A binder for this site on an ArsC family transcriptional regulator has to pair with a very polar surface, where side chains already interact well with water. The target presents several arginines, a lysine and an aspartate among small hydrogen-bonding residues, spread over helices and loops.

Target sequence: MLTIYVIHNCDTCRKAIKALDASGHPYQVHDLRKDGVSAALLEHILERVPVMTLLNKRSTTWRNLSDADKSGVDTDDLDSNKVRSLLMANPTLIKRPLLDTGDEIRVGYRDGDYDNL

The starting design is a helical minibinder of 72 residues: SIFYEILEILKGLNIEEIKEFLEYLVEEEGFDAETIDNFGYSIVEENPELSDELVDFVVELMKRIKKREAEQ

Computed backbone of the complex, before any changes:
Amino acid sequence: MLTIYVIHNCDTCRKAIKALDASGHPYQVHDLRKDGVSAALLEHILERVPVMTLLNKRSTTWRNLSDADKSGVDTDDLDSNKVRSLLMANPTLIKRPLLDTGDEIRVGYRDGDYDNL
Amino acid sequence: SIFYEILEILKGLNIEEIKEFLEYLVEEEGFDAETIDNFGYSIVEENPELSDELVDFVVELMKRIKKREAEQ
């Protein structure tokens, strides 16, 4: 089962969904803001995607973080509770879309990325 | 939707025109902080060279919106 993680009014997410529709594969949509990011979901994602790959450093949310908060998030040896709390509270820190294929989680979307599903 | 129609207009503009149009949307049309943030994000995704300048502007514009809402 494919699951795509998105945020509303996201052009890249819109393109990814159009590609999934065209693929004919069944899939579920999870809106990271409206449906939320549970601790269990985040653990599932972080087991498959390094935090440094997952972080959206081009977000306004990242730009607004204090230097102390950035330092605690921007390292491989993270305080898991603080990092998890920040990501759950600030879904826009998470790169989007994410596609969970059951075998892997793919981060981001460019034209043609879903041709090999 | 109206979001994606406006986004296509924004994508056709240069950085100074983008800033002016985003400010217009906030000041004259009352667009909220989340929607302005989503416009900025979508533009930066296709134009990463604009990231520092546009993200800084969007941050300041969002702060203006939130300050105005808090004063109401």
């Amino acid at each position: 089962m494919l699951t795509i993680y998105v945020i509303h009014n996201c052009d890249t997410c819109r393109k990814a969904i159009k590609a999934l529709d065209a693929s004919g594969h069944p899939y579920q949509v999870h809106d990271l803001r409206k449906d939320g990011v549970s601790a269990a979901l985040l653990e599932h994602i972080l087991e498959r995607v390094p935090v440094m790959t997952l972080l959206n450093k081009r977000s306004t949310t990242w730009r607004n973080l204090s230097d102390a908060d950035k330092s605690g998030v921007d390292t491989d040896d993270l305080d898991s509770n603080k990092v998890r709390s920040l990501l759950m509270a600030n879904p826009t820190l998470i790169k989007r879309p994410l596609l969970d294929t059951g075998d892997e989680i793919r981060v981001g979307y460019r034209d043609g990325d879903y041709d090999n599903l | 939707s109206i979001f994606y129609e406006i986004l296509e207009i924004l994508k056709g503009l240069n950085i100074e025109e983008i800033k002016e149009f985003l400010e217009y949307l906030v000041e004259e049309e009352g667009f909220d902080a989340e929607t302005i943030d989503n416009f900025g994000y979508s533009i930066v995704e296709e134009n990463p060279e604009l990231s520092d300048e546009l993200v800084d502007f969007v941050v300041e514009l969002m702060k203006r919106i939130k300050k105005r809402e808090a004063e109401q």

Every structure and every verdict on binding here comes from computation, not experiment.

Q: The first variant carries D37N in the binder's third helix. How does it compare with its parent sequence, the starting design?

A: It is predicted to weaken binding. Binder D37 lies against target T60 and hydrogen-bonds to it, whereas the N37 variant cannot be placed reliably. Since the two side chains are similar in size, the carboxylate probably matters.

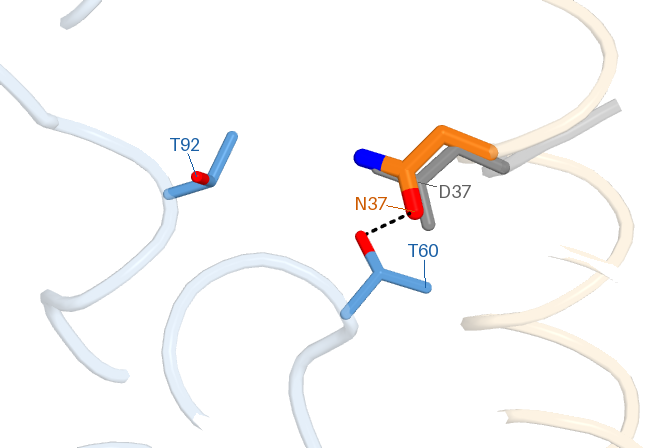
D37N beside target T60 and T92, with the old side chain gray, the new one orange and target residues blue. The close-ups each come from a single predicted structure, whose polar contacts are dashed; some don't hold up in repeat predictions, and the text doesn't count them.

Q: What comes of removing an aromatic ring from the first helix with F3N?

A: Predicted binding is essentially unchanged. Position 3 loses its contact with target N9, but binder N38 and Y41 now touch target C10, and N38 hydrogen-bonds to target R96, perhaps compensating. The substitution is not kept.

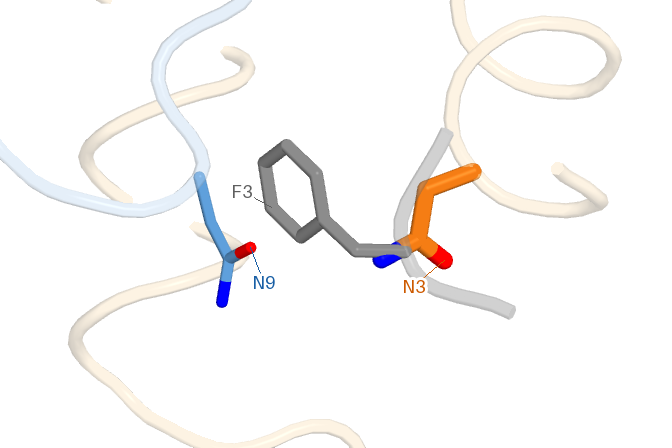
F3N beside target N9.

Q: N38D turns an amide in the third helix into an acid. How does it fare?

A: It outperforms in silico and becomes the parent sequence. Binder D38 still rests against target N9 and adds a salt bridge to target R33, which also pairs with binder E34. The likely benefit is a complementary charge with little change in shape.

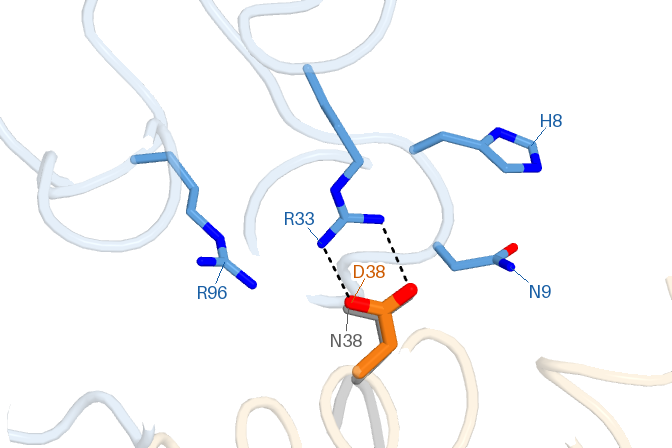
N38D among target H8, N9, R33 and R96.

Q: What about placing an acid in the first helix with Y4E?

A: This is expected to hurt badly. Binder Y4 hydrogen-bonds to the backbone of target C10 and leans on target R14. E4 forms a salt bridge with R14 but loses the backbone bond, so the ion pair apparently cannot replace what tyrosine supplies.

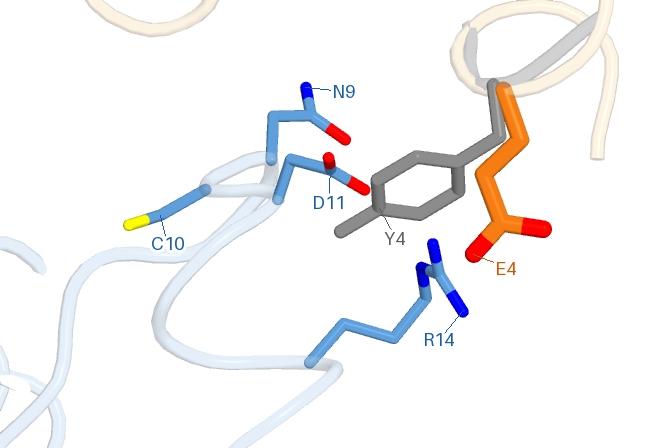
Y4E near target N9, C10, D11 and R14.

Q: D56N removes a charge from the fourth helix. Does it matter?

A: The variant performs about the same in silico and is not adopted. The salt bridge to target R63 becomes a hydrogen bond, and binder Y41 gains a hydrogen bond to target N56. A neutral polar partner for R63 seems adequate here.

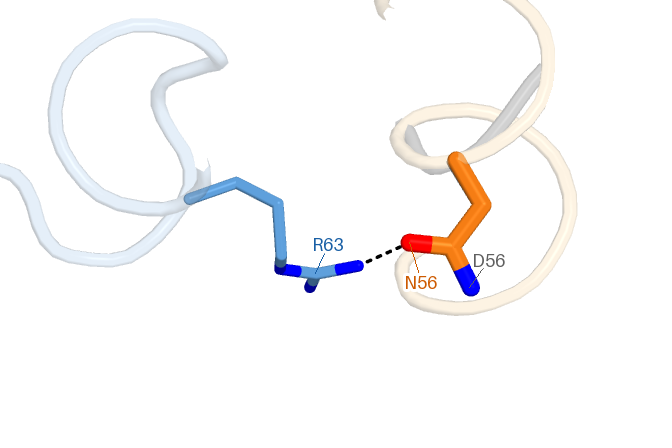
D56N beside target R63.

Q: How does the binder respond to L7R in its first helix?

A: It underperforms in silico. Binder L7 sits against target D11, while R7 pairs with a different aspartate, target D111. Binder F3 loses target N9, and binder Y4 loses its bond to the target C10 backbone, suggesting that the new salt bridge comes with a less favorable pose.

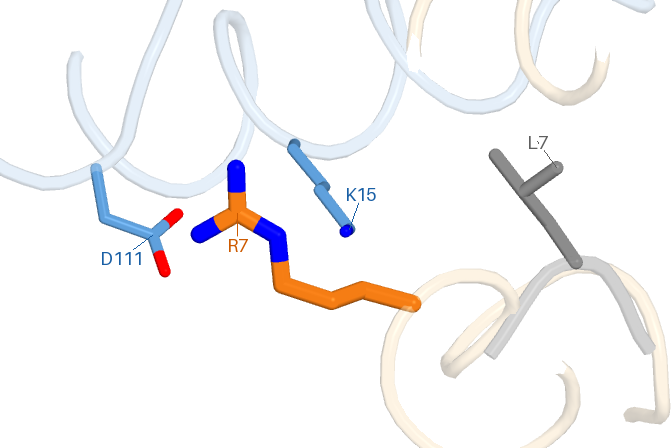
L7R near target K15 and D111, with the old binder laid onto the new pose.

Q: What follows when Y4D in the first helix joins V55Y and V59I in the fourth?

A: Predicted binding holds about level, so the parent sequence stays. Binder D4 trades tyrosine's backbone bond for a salt bridge to target R14. Binder Y55 keeps valine's contacts, reaches target S59 and hydrogen-bonds to the backbone of target R58, while I59 keeps the partners of V59. Given Y4E, gains in the fourth helix may offset a loss at position 4, though the effects cannot be separated.

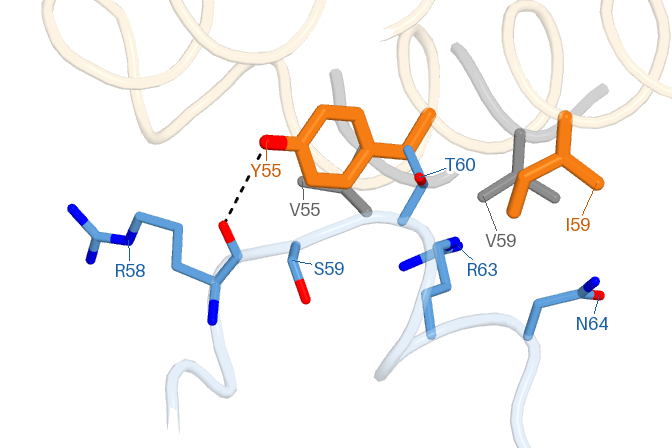
V55Y and V59I with target R58, S59, T60, R63 and N64.

Q: Now take L7Y and K11Q in the first helix, with E46K in the third. What is the result?

A: Binding is predicted to weaken sharply. Binder Q11 loses lysine's salt bridge to target D11, and K46 puts a positive charge near target K15 where there was an attraction. Binder Y7 gains a bond to the target N9 backbone, but Y4 loses its own to target C10. Disrupted charge pairing is a plausible cause, although no substitution is isolated.

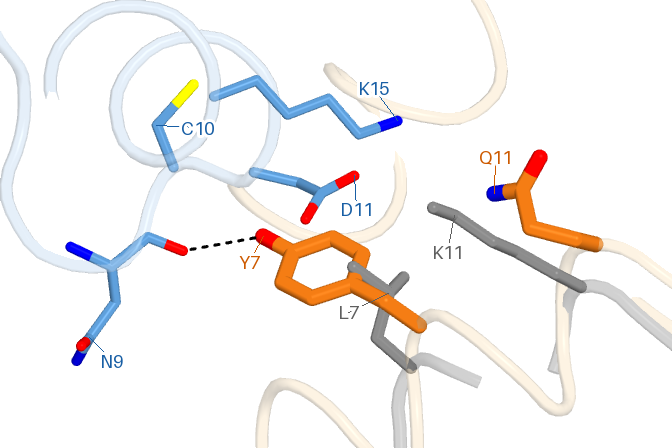
L7Y and K11Q near target N9, C10, D11 and K15.

Q: V55A shortens a side chain in the fourth helix. Does that help or hurt?

A: It is expected to hurt. Valine spans target T60 and R63, but alanine reaches only R63, and binder V58 also loses touch with T60. Nonpolar cover over that threonine appears useful.

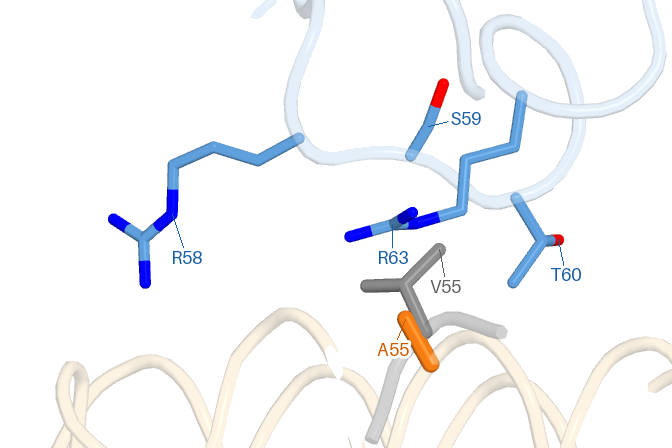
V55A with target R58, S59, T60 and R63.

Q: What does S42K, in the third helix, do?

A: It underperforms by a wide margin in silico. Binder S42 hydrogen-bonds to the backbone of target D11, and with lysine no dependable arrangement of the complex emerges. A long, charged side chain may not fit so close to the target's main chain.

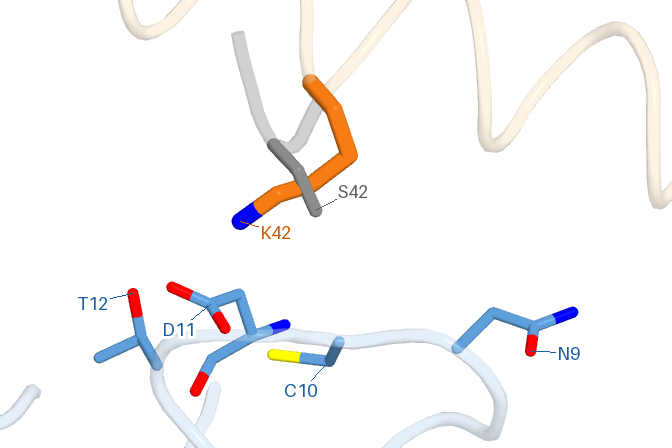
S42K near target N9, C10, D11 and T12.

Q: Y4Q, D37H and V55H alter the first, third and fourth helices together. How does this variant do?

A: It is predicted to weaken binding greatly. The parent sequence uses these positions to engage target C10, R14, T60 and R63. The variant's placement is too uncertain for its contacts to explain the loss, though the result agrees with the earlier sensitivity at position 37.

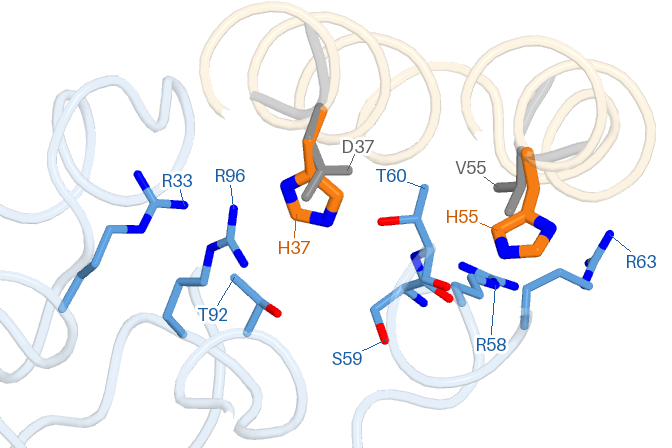
V55H and D37H laid onto the earlier design's pose, near target residues including R58, T60, R63 and T92.

Q: Suppose L7I in the first helix accompanies D56L and K63L in the fourth. What then?

A: The combination underperforms in silico. Binder I7 still meets target D11, and L63 gives up only a glancing contact with target N64. Binder L56 touches target R63 without pairing with its charge, and binder D52 loses its salt bridge to that arginine too. Unlike D56N, this removes a polar partner for R63, which may contribute, as may the loss of binder Y4's backbone bond.

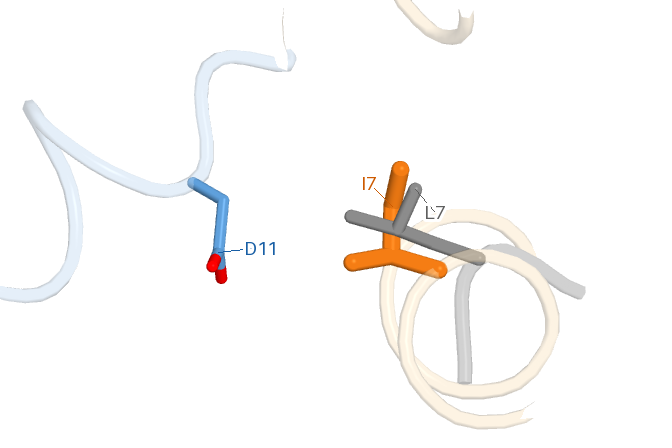
L7I beside target D11.

Q: Back in the third helix, how does D37T fare?

A: It is expected to hurt severely. The aspartate's hydrogen bond to target T60 has no identifiable replacement, because the variant finds no trustworthy pose. Threonine's hydroxyl, like asparagine's amide, seems a poor stand-in for the carboxylate.

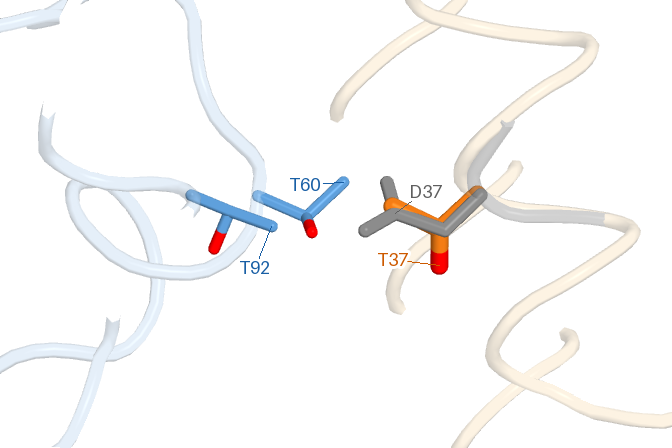
D37T laid onto the earlier design's pose, beside target T60 and T92.

Q: G40H adds a side chain to the third helix. What is its effect?

A: It is predicted to strengthen binding and joins N38D in the parent sequence. Glycine has no consistent contact, whereas H40 lies against target T60. Binder Y41 gains a bond to the backbone of target R96, and binder S51 meets target R58. The added contact apparently outweighs two lost links, binder E45 to target T12 and binder D52 to target R63.

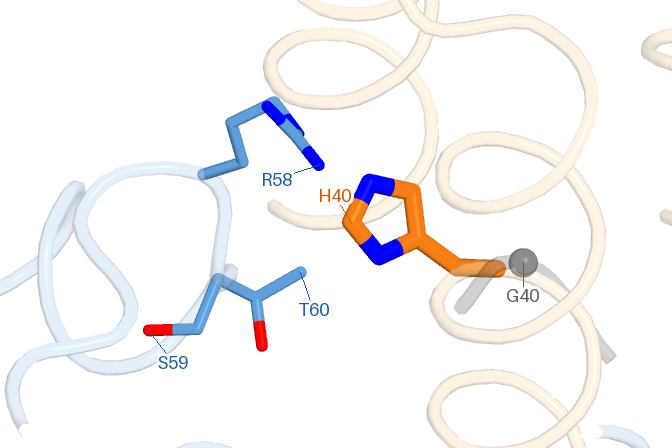
G40H with target R58, S59 and T60.

Q: What happens with E20S in the second helix, plus S42N and E46A in the third?

A: The variant outperforms in silico, and all three substitutions are carried forward. Binder N42 hydrogen-bonds to the backbones of target N9 and D11, where serine reached only D11, and binder D38 gains a bond to N9. A46 gives up a salt bridge to target K15 but removes a negative charge near target D11. Position 20 has no lasting contact either way. The extra bonds and reduced repulsion could both contribute.

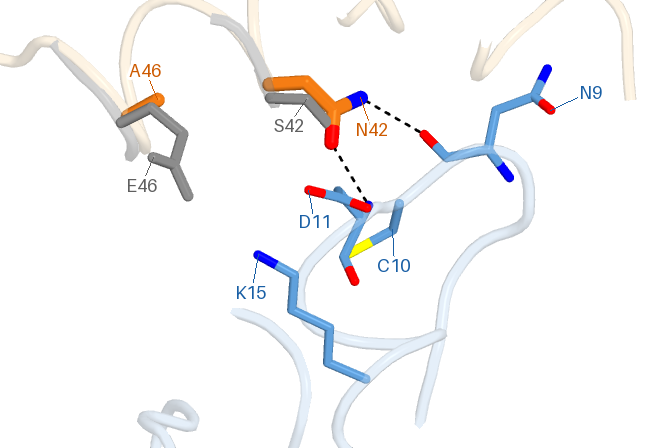
S42N and E46A near target N9, C10, D11 and K15.

Q: D37K reverses a charge in the third helix. How does it compare?

A: Predicted binding weakens markedly. Lysine only grazes target T60 and T61, without aspartate's hydrogen bond, and binder H40, S51 and V59 each lose a contact nearby. This again suggests that the short acid helps seat the binder.

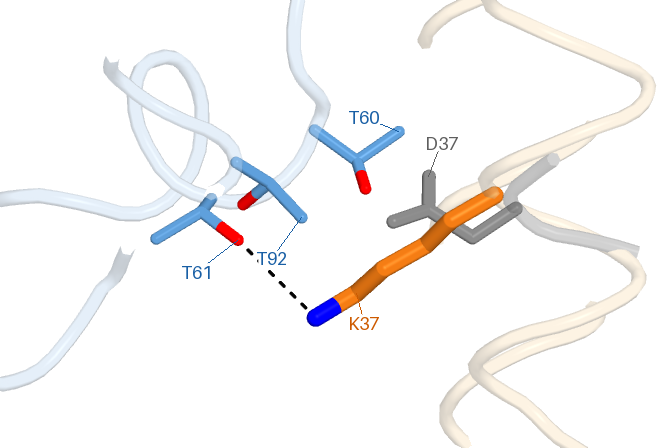
D37K beside target T60, T61 and T92.

Q: What do K11R, N42V and K63H, in the first, third and fourth helices, do together?

A: They are expected to hurt considerably. Binder R11 preserves the salt bridge to target D11, and H63 loses only a marginal touch on target N64. Binder V42 rests against D11, but its side chain cannot make asparagine's backbone hydrogen bonds. That is the likeliest cause, though N42V is not tested alone.

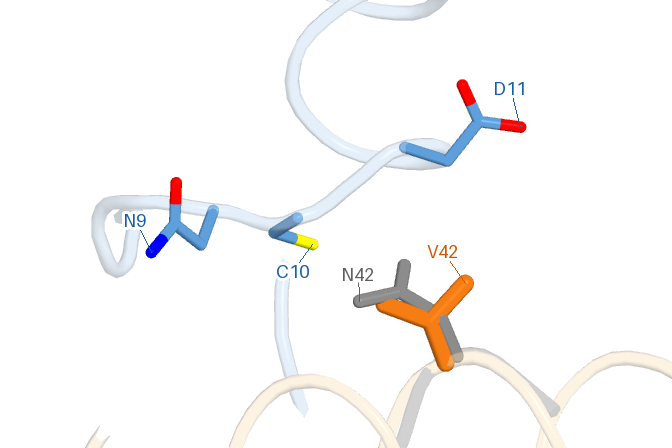
N42V near target N9, C10 and D11.

The best design carries E20S, N38D, G40H, S42N and E46A. Its interface is modelled with confidence, and it far outperforms the starting design in silico.

Final sequence: SIFYEILEILKGLNIEEIKSFLEYLVEEEGFDAETIDDFHYNIVEANPELSDELVDFVVELMKRIKKREAEQ

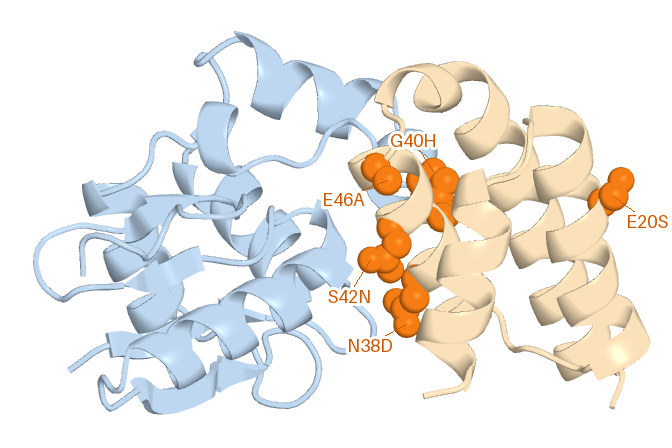
The final complex, with the target pale blue, the binder pale orange and the side chains that differ from the start as orange spheres.

The predictions favor a binder whose third helix makes closely matched polar contacts: aspartate at 37 for target T60, aspartate at 38 for target R33, and a compact hydrogen-bonding residue at 42, such as asparagine, for the target backbone at N9 and D11. They also favor covering target T60 with histidine at 40 and a side chain larger than alanine at 55, alongside binder V58, V59 and M62. In the first helix, the favored design keeps Y4 bonded to the target C10 backbone, with L7 and K11 against target D11. Position 56 can offer target R63 either an acid or an amide, and position 3 tolerates asparagine.

The predictions argue against replacing binder D37, putting lysine or probably valine at 42, and, less certainly, placing a positive charge beside target K15. A new salt bridge is favored when it adds to existing contacts, as with N38D, and disfavored when it displaces them, as with Y4E and L7R.